# Substitutions in a minibinder against a DUF6894 protein

The target is a DUF6894 domain-containing protein from Phenylobacterium sp.

Target sequence: MSRYYFHVQNGGLLKDEEGTDLEHADAARIEAAKLLGQLVAERPEDIWLGDAFTITVKDDAGLTMFLLDLAVTTSSAAPPCRLTRR

Starting binder: MKELMERMEEILIEGVKNGMNAMDVYIEMRLAAMRHGMRKVFEKARKPVSKAVDKIMGKEGASAEEIKEELKELAKEMEKAEKEVKAEEAAQ

Structure prediction before any mutation:
């Protein structure tokens, strides 16, 4: 068991001060993916308006294990985005 | 369930006190759900959770009692979601 901290960036940075005990870094990878999916589902418009999600996972020593970035690339042929924030 | 609901109440009280935006409050609650092993329940109840957060954070200076009352109603939705998740897991 090790403690991992899931810091979320969506415009501003929300630091995870409590952390979560998980068996290993692979468990943290899975949880980060699930977290990102749920946050995108909650505000799907945000990724199209430039407010991308980044989840930075650190361990107890403060070392960064990985970053999970959502990136969107749009073709120049695509019509302009007309979505608005809720 | 009781422990998660108590933590979500604390998150809302602190969020109102510190002027957090609704999305940041929602994120804190989602992390709390993960820590309590209730990720699937929270996901199933995401709409009522999001609605409760928006309602409280949309008020100027919501009181601890207003938060507690709102969370009493949300707890019913969370319990419903928990039963649905248990039923889905039993079918696997």
């Amino acid at each position: 068991m090790s403690r991992y901290y899931f810091h979320v960036q969506n415009g501003g940075l929300l630091k995870d001060e409590e952390g979560t005990d998980l068996e290993h870094a692979d468990a943290a990878r899975i949880e980060a993916a699930k977290l990102l999916g749920q946050l995108v589902a909650e505000r799907p418009e945000d990724i199209w308006l430039g407010d991308a999600f980044t989840i930075t996972v650190k361990d107890d020593a403060g070392l960064t294990m990985f970053l999970l970035d959502l990136a969107v690339t749009t073709s120049s042929a695509a019509p302009p985005c007309r979505l608005t924030r809720r | 369930m009781k422990e998660l609901m108590e933590r979500m109440e604390e998150i809302l009280i602190e969020g109102v006190k510190n002027g957090m935006n609704a999305m940041d409050v929602y994120i804190e609650m989602r992390l709390a759900a993960m820590r309590h092993g209730m990720r699937k329940v929270f996901e199933k109840a995401r709409k009522p959770v999001s609605k409760a957060v928006d309602k409280i954070m949309g008020k100027e200076g919501a009181s601890a009692e207003e938060i507690k009352e709102e969370l009493k109603e949300l707890a019913k939705e969370m319990e419903k979601a928990e039963k649905e998740v248990k039923a889905e897991e039993a079918a696997q």

All structures and outcomes described here are computed predictions, not experimental measurements.

## Trial 1: R30->H and R35->N

In binder helix 2, R30 contacts target L35 and hydrogen-bonds to Q38, while R35 forms salt bridges with target D16 and E18 and touches T20. The variant ranks lower than the starting design, which remains the incumbent. No reliable binding mode emerges, perhaps because short, neutral asparagine cannot replace arginine at the acidic patch.

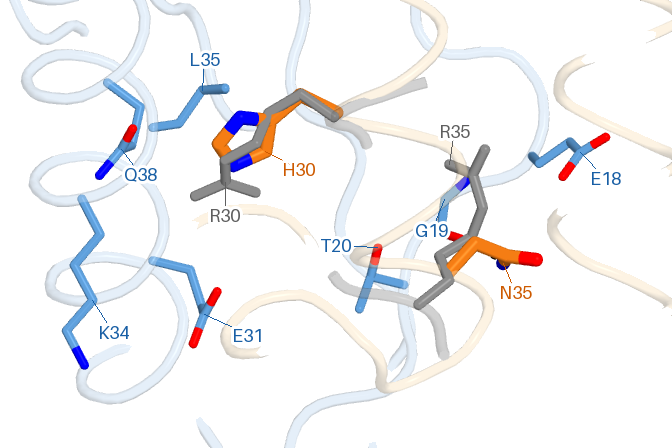
R30->H and R35->N near target E18, T20, L35 and Q38, with old side chains gray, new ones orange and target residues blue. The close-ups each come from a single predicted structure, whose polar contacts are dashed; the text goes by what most predictions agree on, which may be fewer bonds.

## Trial 2: R7->K, E28->A and R30->K

Binder R7, in helix 1, pairs with target E18; E28 touches target L14, and R30 meets target L35 and Q38. The combination is predicted to weaken binding greatly. Its placement is uncertain, so contacts cannot explain the loss, but keeping both positive charges is evidently not enough.

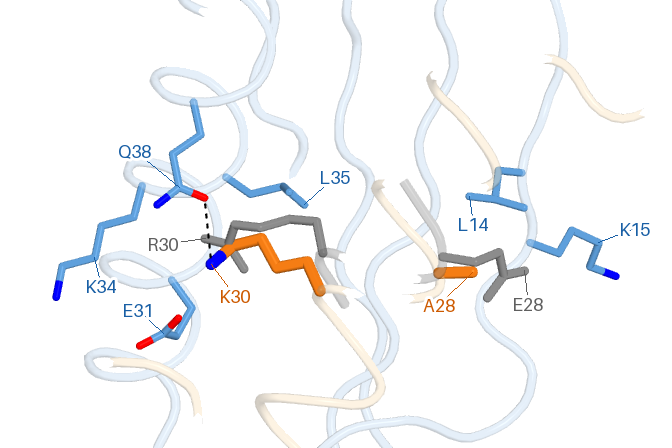
R30->K and E28->A near target L14, L35 and Q38.

## Trial 3: M23->F and R30->D

Binder M23, in helix 2, lies against target L39, R43 and F53, and R30 against target L35 and Q38. The pair comes out ahead in the prediction and becomes the incumbent.

F23 keeps methionine's partners and adds target N10 and E42. D30 still touches target L35 and Q38, while binder R39 gains a hydrogen bond to Q38 and sheds a like-charge approach to target K34. The aromatic ring may fill its site better, and aspartate may help orient R39, but neither effect is isolated.

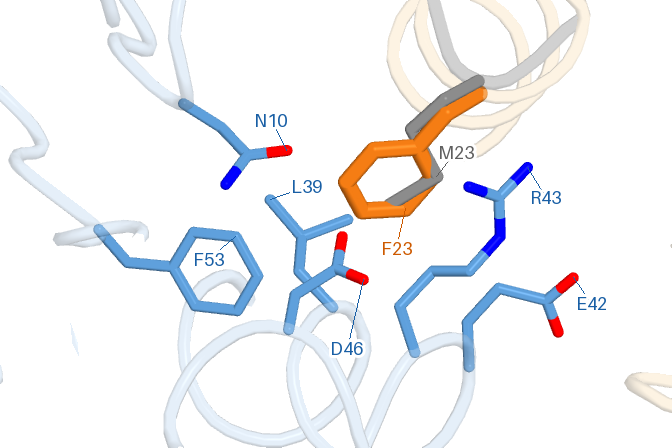
M23->F among target N10, L39, E42, R43 and F53.

## Trial 4: D24->N

Binder D24, in helix 2, rests against target loop residue L14. The predicted effect is strongly negative, and the variant has no dependable placement. Asparagine is similar in size, which suggests that the charge matters, although a leucine contact does not explain why.

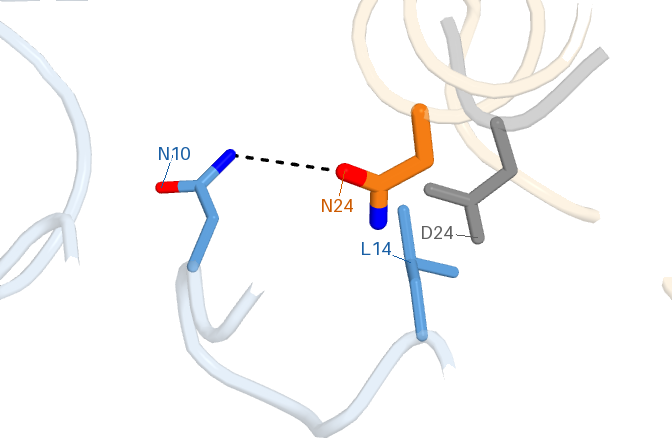
D24->N beside target N10 and L14.

## Trial 5: S50->V

In the incumbent's helix 3, S50 hydrogen-bonds to target E42 and R86. Valine ranks far lower, leaving the complex unresolved. The likely cost is the loss of a small hydroxyl-bearing side chain between two charged partners.

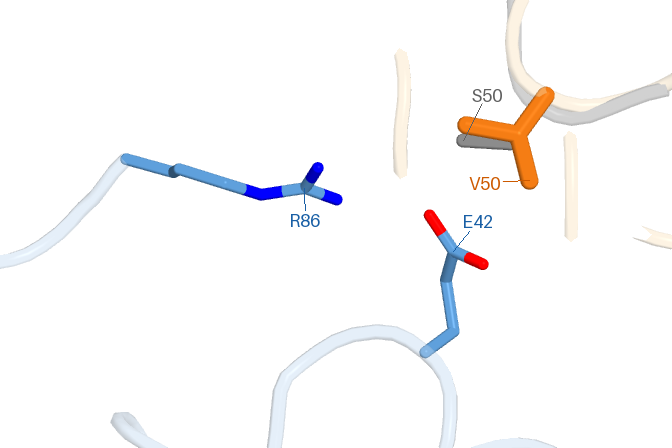
S50->V beside target E42 and R86.

## Trial 6: R7->K, E28->T and D54->N

Binder R7 and D54 form salt bridges with target E18 and R86, respectively, and E28 touches target L14. These substitutions are expected to hurt.

K7 preserves its bridge, but T28 only grazes target L14. N54 has no stable partner, and binder S50 also loses its bond to target R86. Releasing that arginine is a plausible contributor.

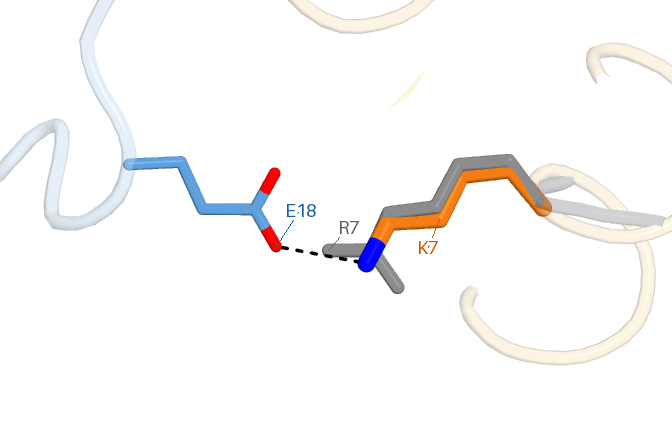
R7->K beside target E18.

## Trial 7: I27->V and R35->F

Binder I27, in helix 2, sits among target V8, L14 and L39. R35 bridges to target D16 and E18, touches T20 and bonds to the G19 backbone. The variant comes out far behind in the prediction, without a credible bound arrangement. Phenylalanine probably suits the acidic loop poorly, though the smaller valine may also contribute.

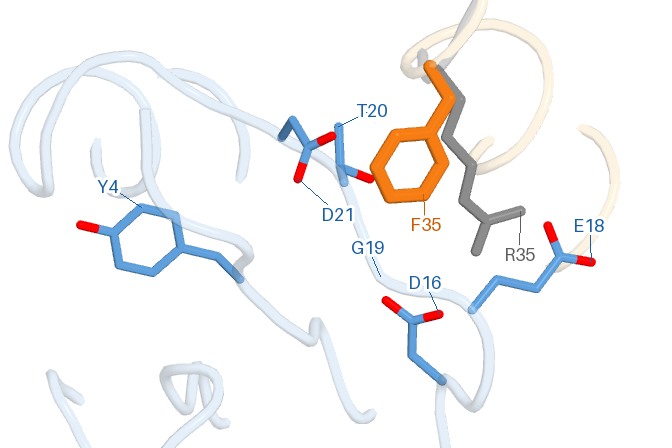
R35->F, overlaid on the incumbent's pose, near target D16, E18, G19 and T20.

## Trial 8: E43->R

Binder E43, in helix 3, contacts target Q38. The charge reversal is predicted to weaken binding sharply. No trustworthy geometry results, but repulsion from nearby target K34 is one possible cause.

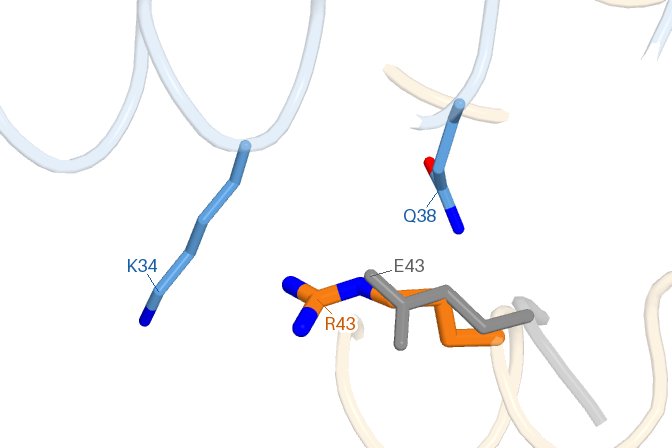
E43->R beside target K34 and Q38.

## Trial 9: I27->T, E28->K and H36->S

Binder I27 touches target V8, L14 and L39, E28 touches target L14, and H36, also in helix 2, has no lasting target contact. This variant ranks far higher and becomes the incumbent.

T27 and K28 keep the same partners, and S36 stays free of the target. Binder D30 gains a hydrogen bond to target Q38, while R35 loses its bridge to target D16. These modest shifts do not explain so large a gain, and no single substitution can be credited.

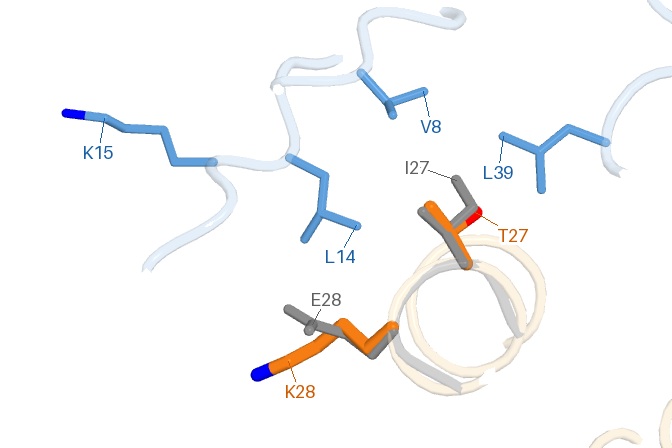
I27->T and E28->K near target V8, L14, K15 and L39.

## Trial 10: R46->H and D54->P

In binder helix 3, R46 bonds to the backbone of target A41 and bridges to E42, while D54 pairs with target R86. The predicted effect is negative.

H46 merely touches target E42, and P54 makes no persistent contact. The hydrogen bonds from binder D30 to target Q38 and from binder S50 to target R86 also disappear. The lost salt bridges probably matter, and proline may distort the helix.

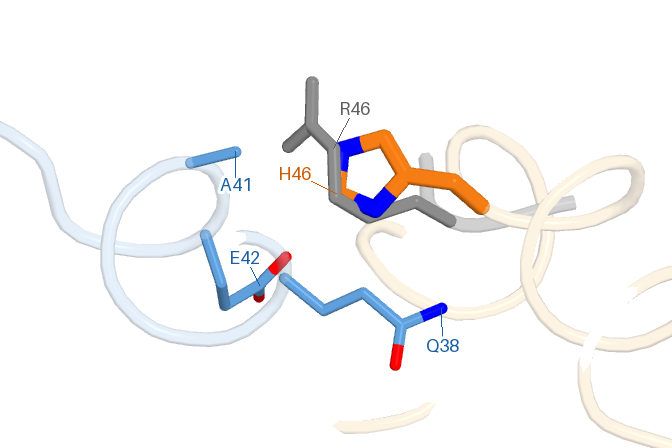
R46->H near target Q38, A41 and E42.

## Trial 11: T27->W and D30->W

Binder T27 meets target V8, L14 and L39, while D30 meets target L35 and bonds to Q38. The double substitution is expected to hurt severely. The binder cannot be placed reliably, plausibly because two bulky rings overcrowd a closely fitting helix face.

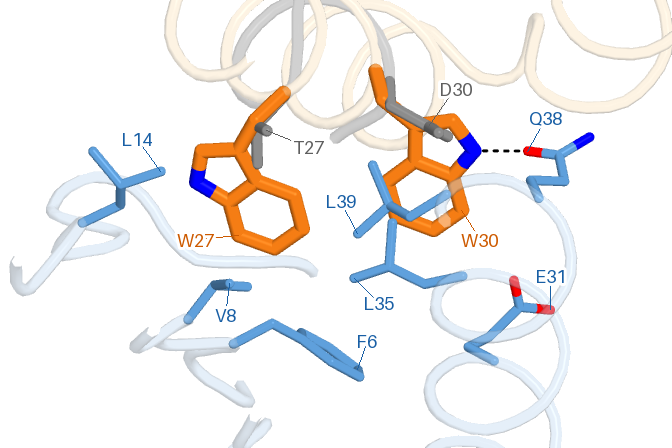
T27->W and D30->W near target V8, L14, L35, Q38 and L39.

## Trial 12: R39->N

Binder R39, in helix 3, bridges to target E31, lies against K34 and hydrogen-bonds to Q38. Asparagine is predicted to strengthen binding and is carried into the incumbent.

N39 hydrogen-bonds to target E31, and binder M34 gains contact with target L35. Removing a long cation from beside target K34 may outweigh the lost salt bridge.

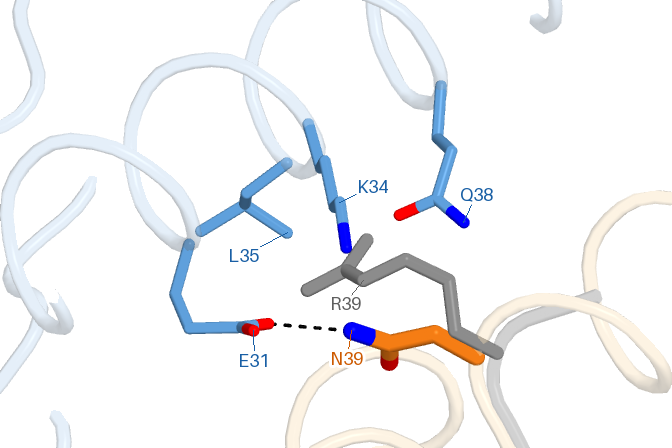
R39->N near target E31, K34, L35 and Q38.

## Trial 13: T27->V, L31->I and S50->Y

Binder T27 contacts target V8, L14 and L39; L31 contacts target D16 and L35; and S50 bonds to target E42 and R86. The variant ranks far below the incumbent.

V27 keeps its neighbors, but I31 loses target L35, and Y50 leans on target E42 without either hydrogen bond. Binder F23, Y26 and D30 also lose contacts, suggesting that altered branching or added bulk unsettles helix 2.

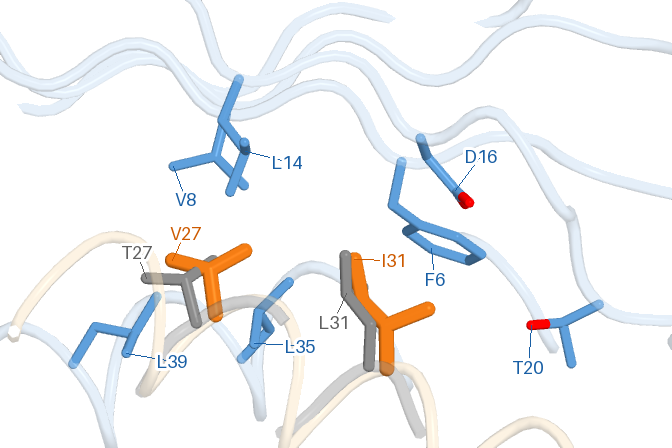
T27->V and L31->I near target V8, L14, D16, L35 and L39.

## Trial 14: T27->S and E43->R

Binder T27 touches target V8, L14 and L39, whereas E43 now only brushes target Q38. The prediction puts this pair far behind.

S27 retains only target L39. Binder R43 bonds to target Q38 but sits close to the positive K34. Both the missing methyl group and charge repulsion may contribute, the latter consistent with trial 8.

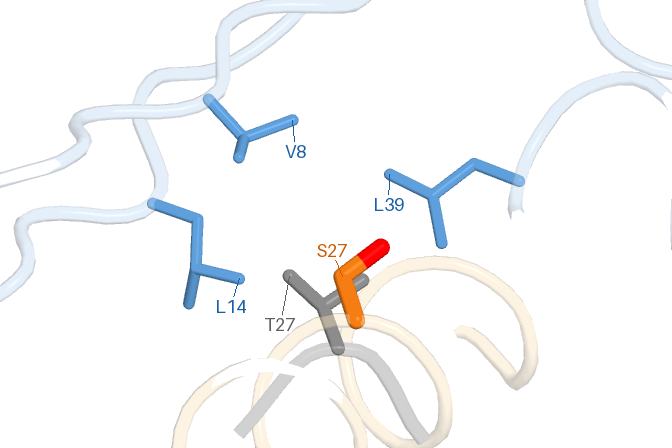
T27->S near target V8, L14 and L39.

## Trial 15: L31->N and S50->W

Binder L31 rests against target D16 and L35, and S50 bonds to target E42 and R86. Predicted binding is much weaker, with no well-defined complex. Asparagine likely sacrifices hydrophobic contact, while tryptophan, like valine and tyrosine, probably cannot reproduce serine's compact hydrogen bonding.

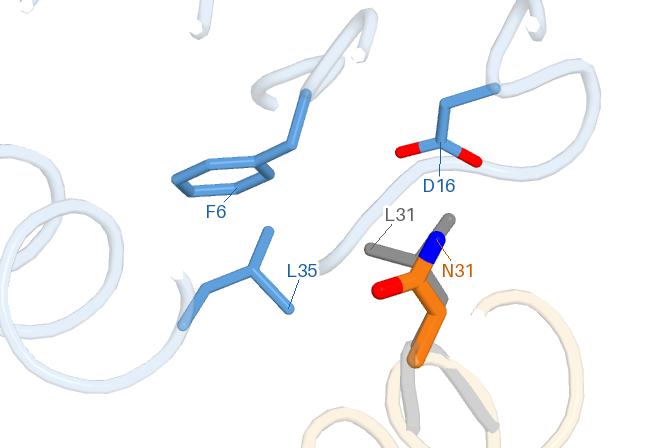
L31->N, overlaid on the incumbent's pose, near target F6, D16 and L35.

## Trial 16: R35->T

Binder R35 lies along target E18 and forms a salt bridge with it. The substitution has a large negative predicted effect.

T35 finds no stable partner, and the hydrogen bonds from binder N39 to target E31 and from binder R46 to target A41 vanish. Arginine's reach and charge appear important, in keeping with the asparagine and phenylalanine variants.

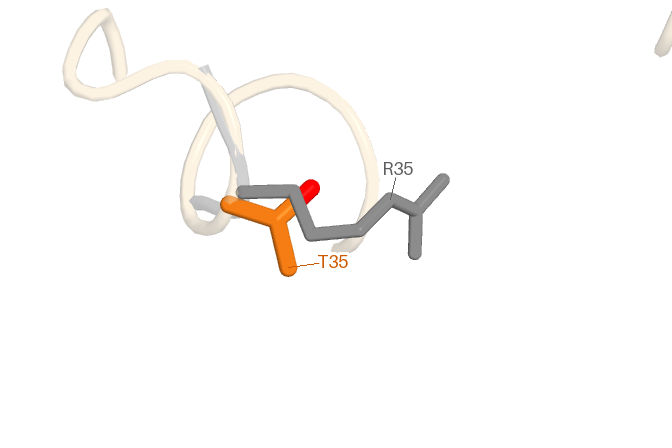
R35->T, with the old binder overlaid on the new pose and no target residue near enough to draw.

## The final design and what the predictions favor

The best design comes from trial 12 and ranks far higher than the start, with a confidently predicted interface. It carries M23->F, I27->T, E28->K, R30->D, H36->S and R39->N.

Final binder: MKELMERMEEILIEGVKNGMNAFDVYTKMDLAAMRSGMNKVFEKARKPVSKAVDKIMGKEGASAEEIKEELKELAKEMEKAEKEVKAEEAAQ

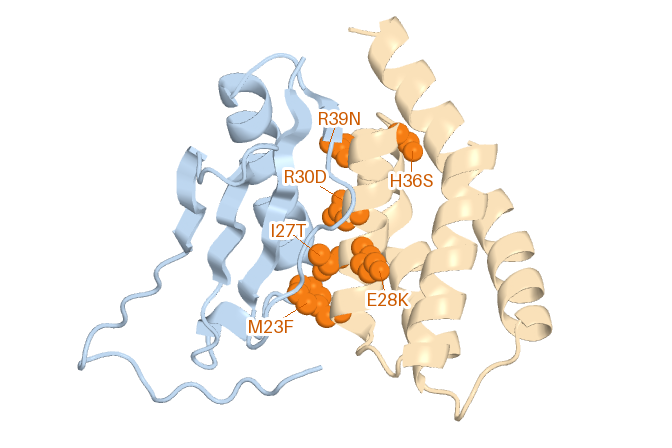
The final complex, with the target pale blue, the binder pale orange and substituted side chains as orange spheres.

The predictions favor a closely fitted helix 2 over the hydrophobic surface formed by target F6, V8, L14, L35, L39 and F53. The binder covers it with aromatic F23 and Y26, compact, branched T27, and nonpolar L31 and M34, flanked by D24, K28 and D30. Of these, only D24 is tested alone, and Y26 and M34 are never varied.

Polar anchors surround this core. The favored binder offers long cations at 7 and 35 to target E18, arginine at 46 to target A41 and E42, a small hydroxyl at 50 to target E42 and R86, and an acid at 54 to target R86. A short, neutral amide at binder position 39 suits target E31.

The predictions argue against arginine at binder positions 39 or 43, near target K34, and against neutralizing binder D24 or replacing R35 or S50. Combined substitutions also suggest avoiding bulky rings at 27 and 30, serine at 27, and isoleucine or asparagine at 31.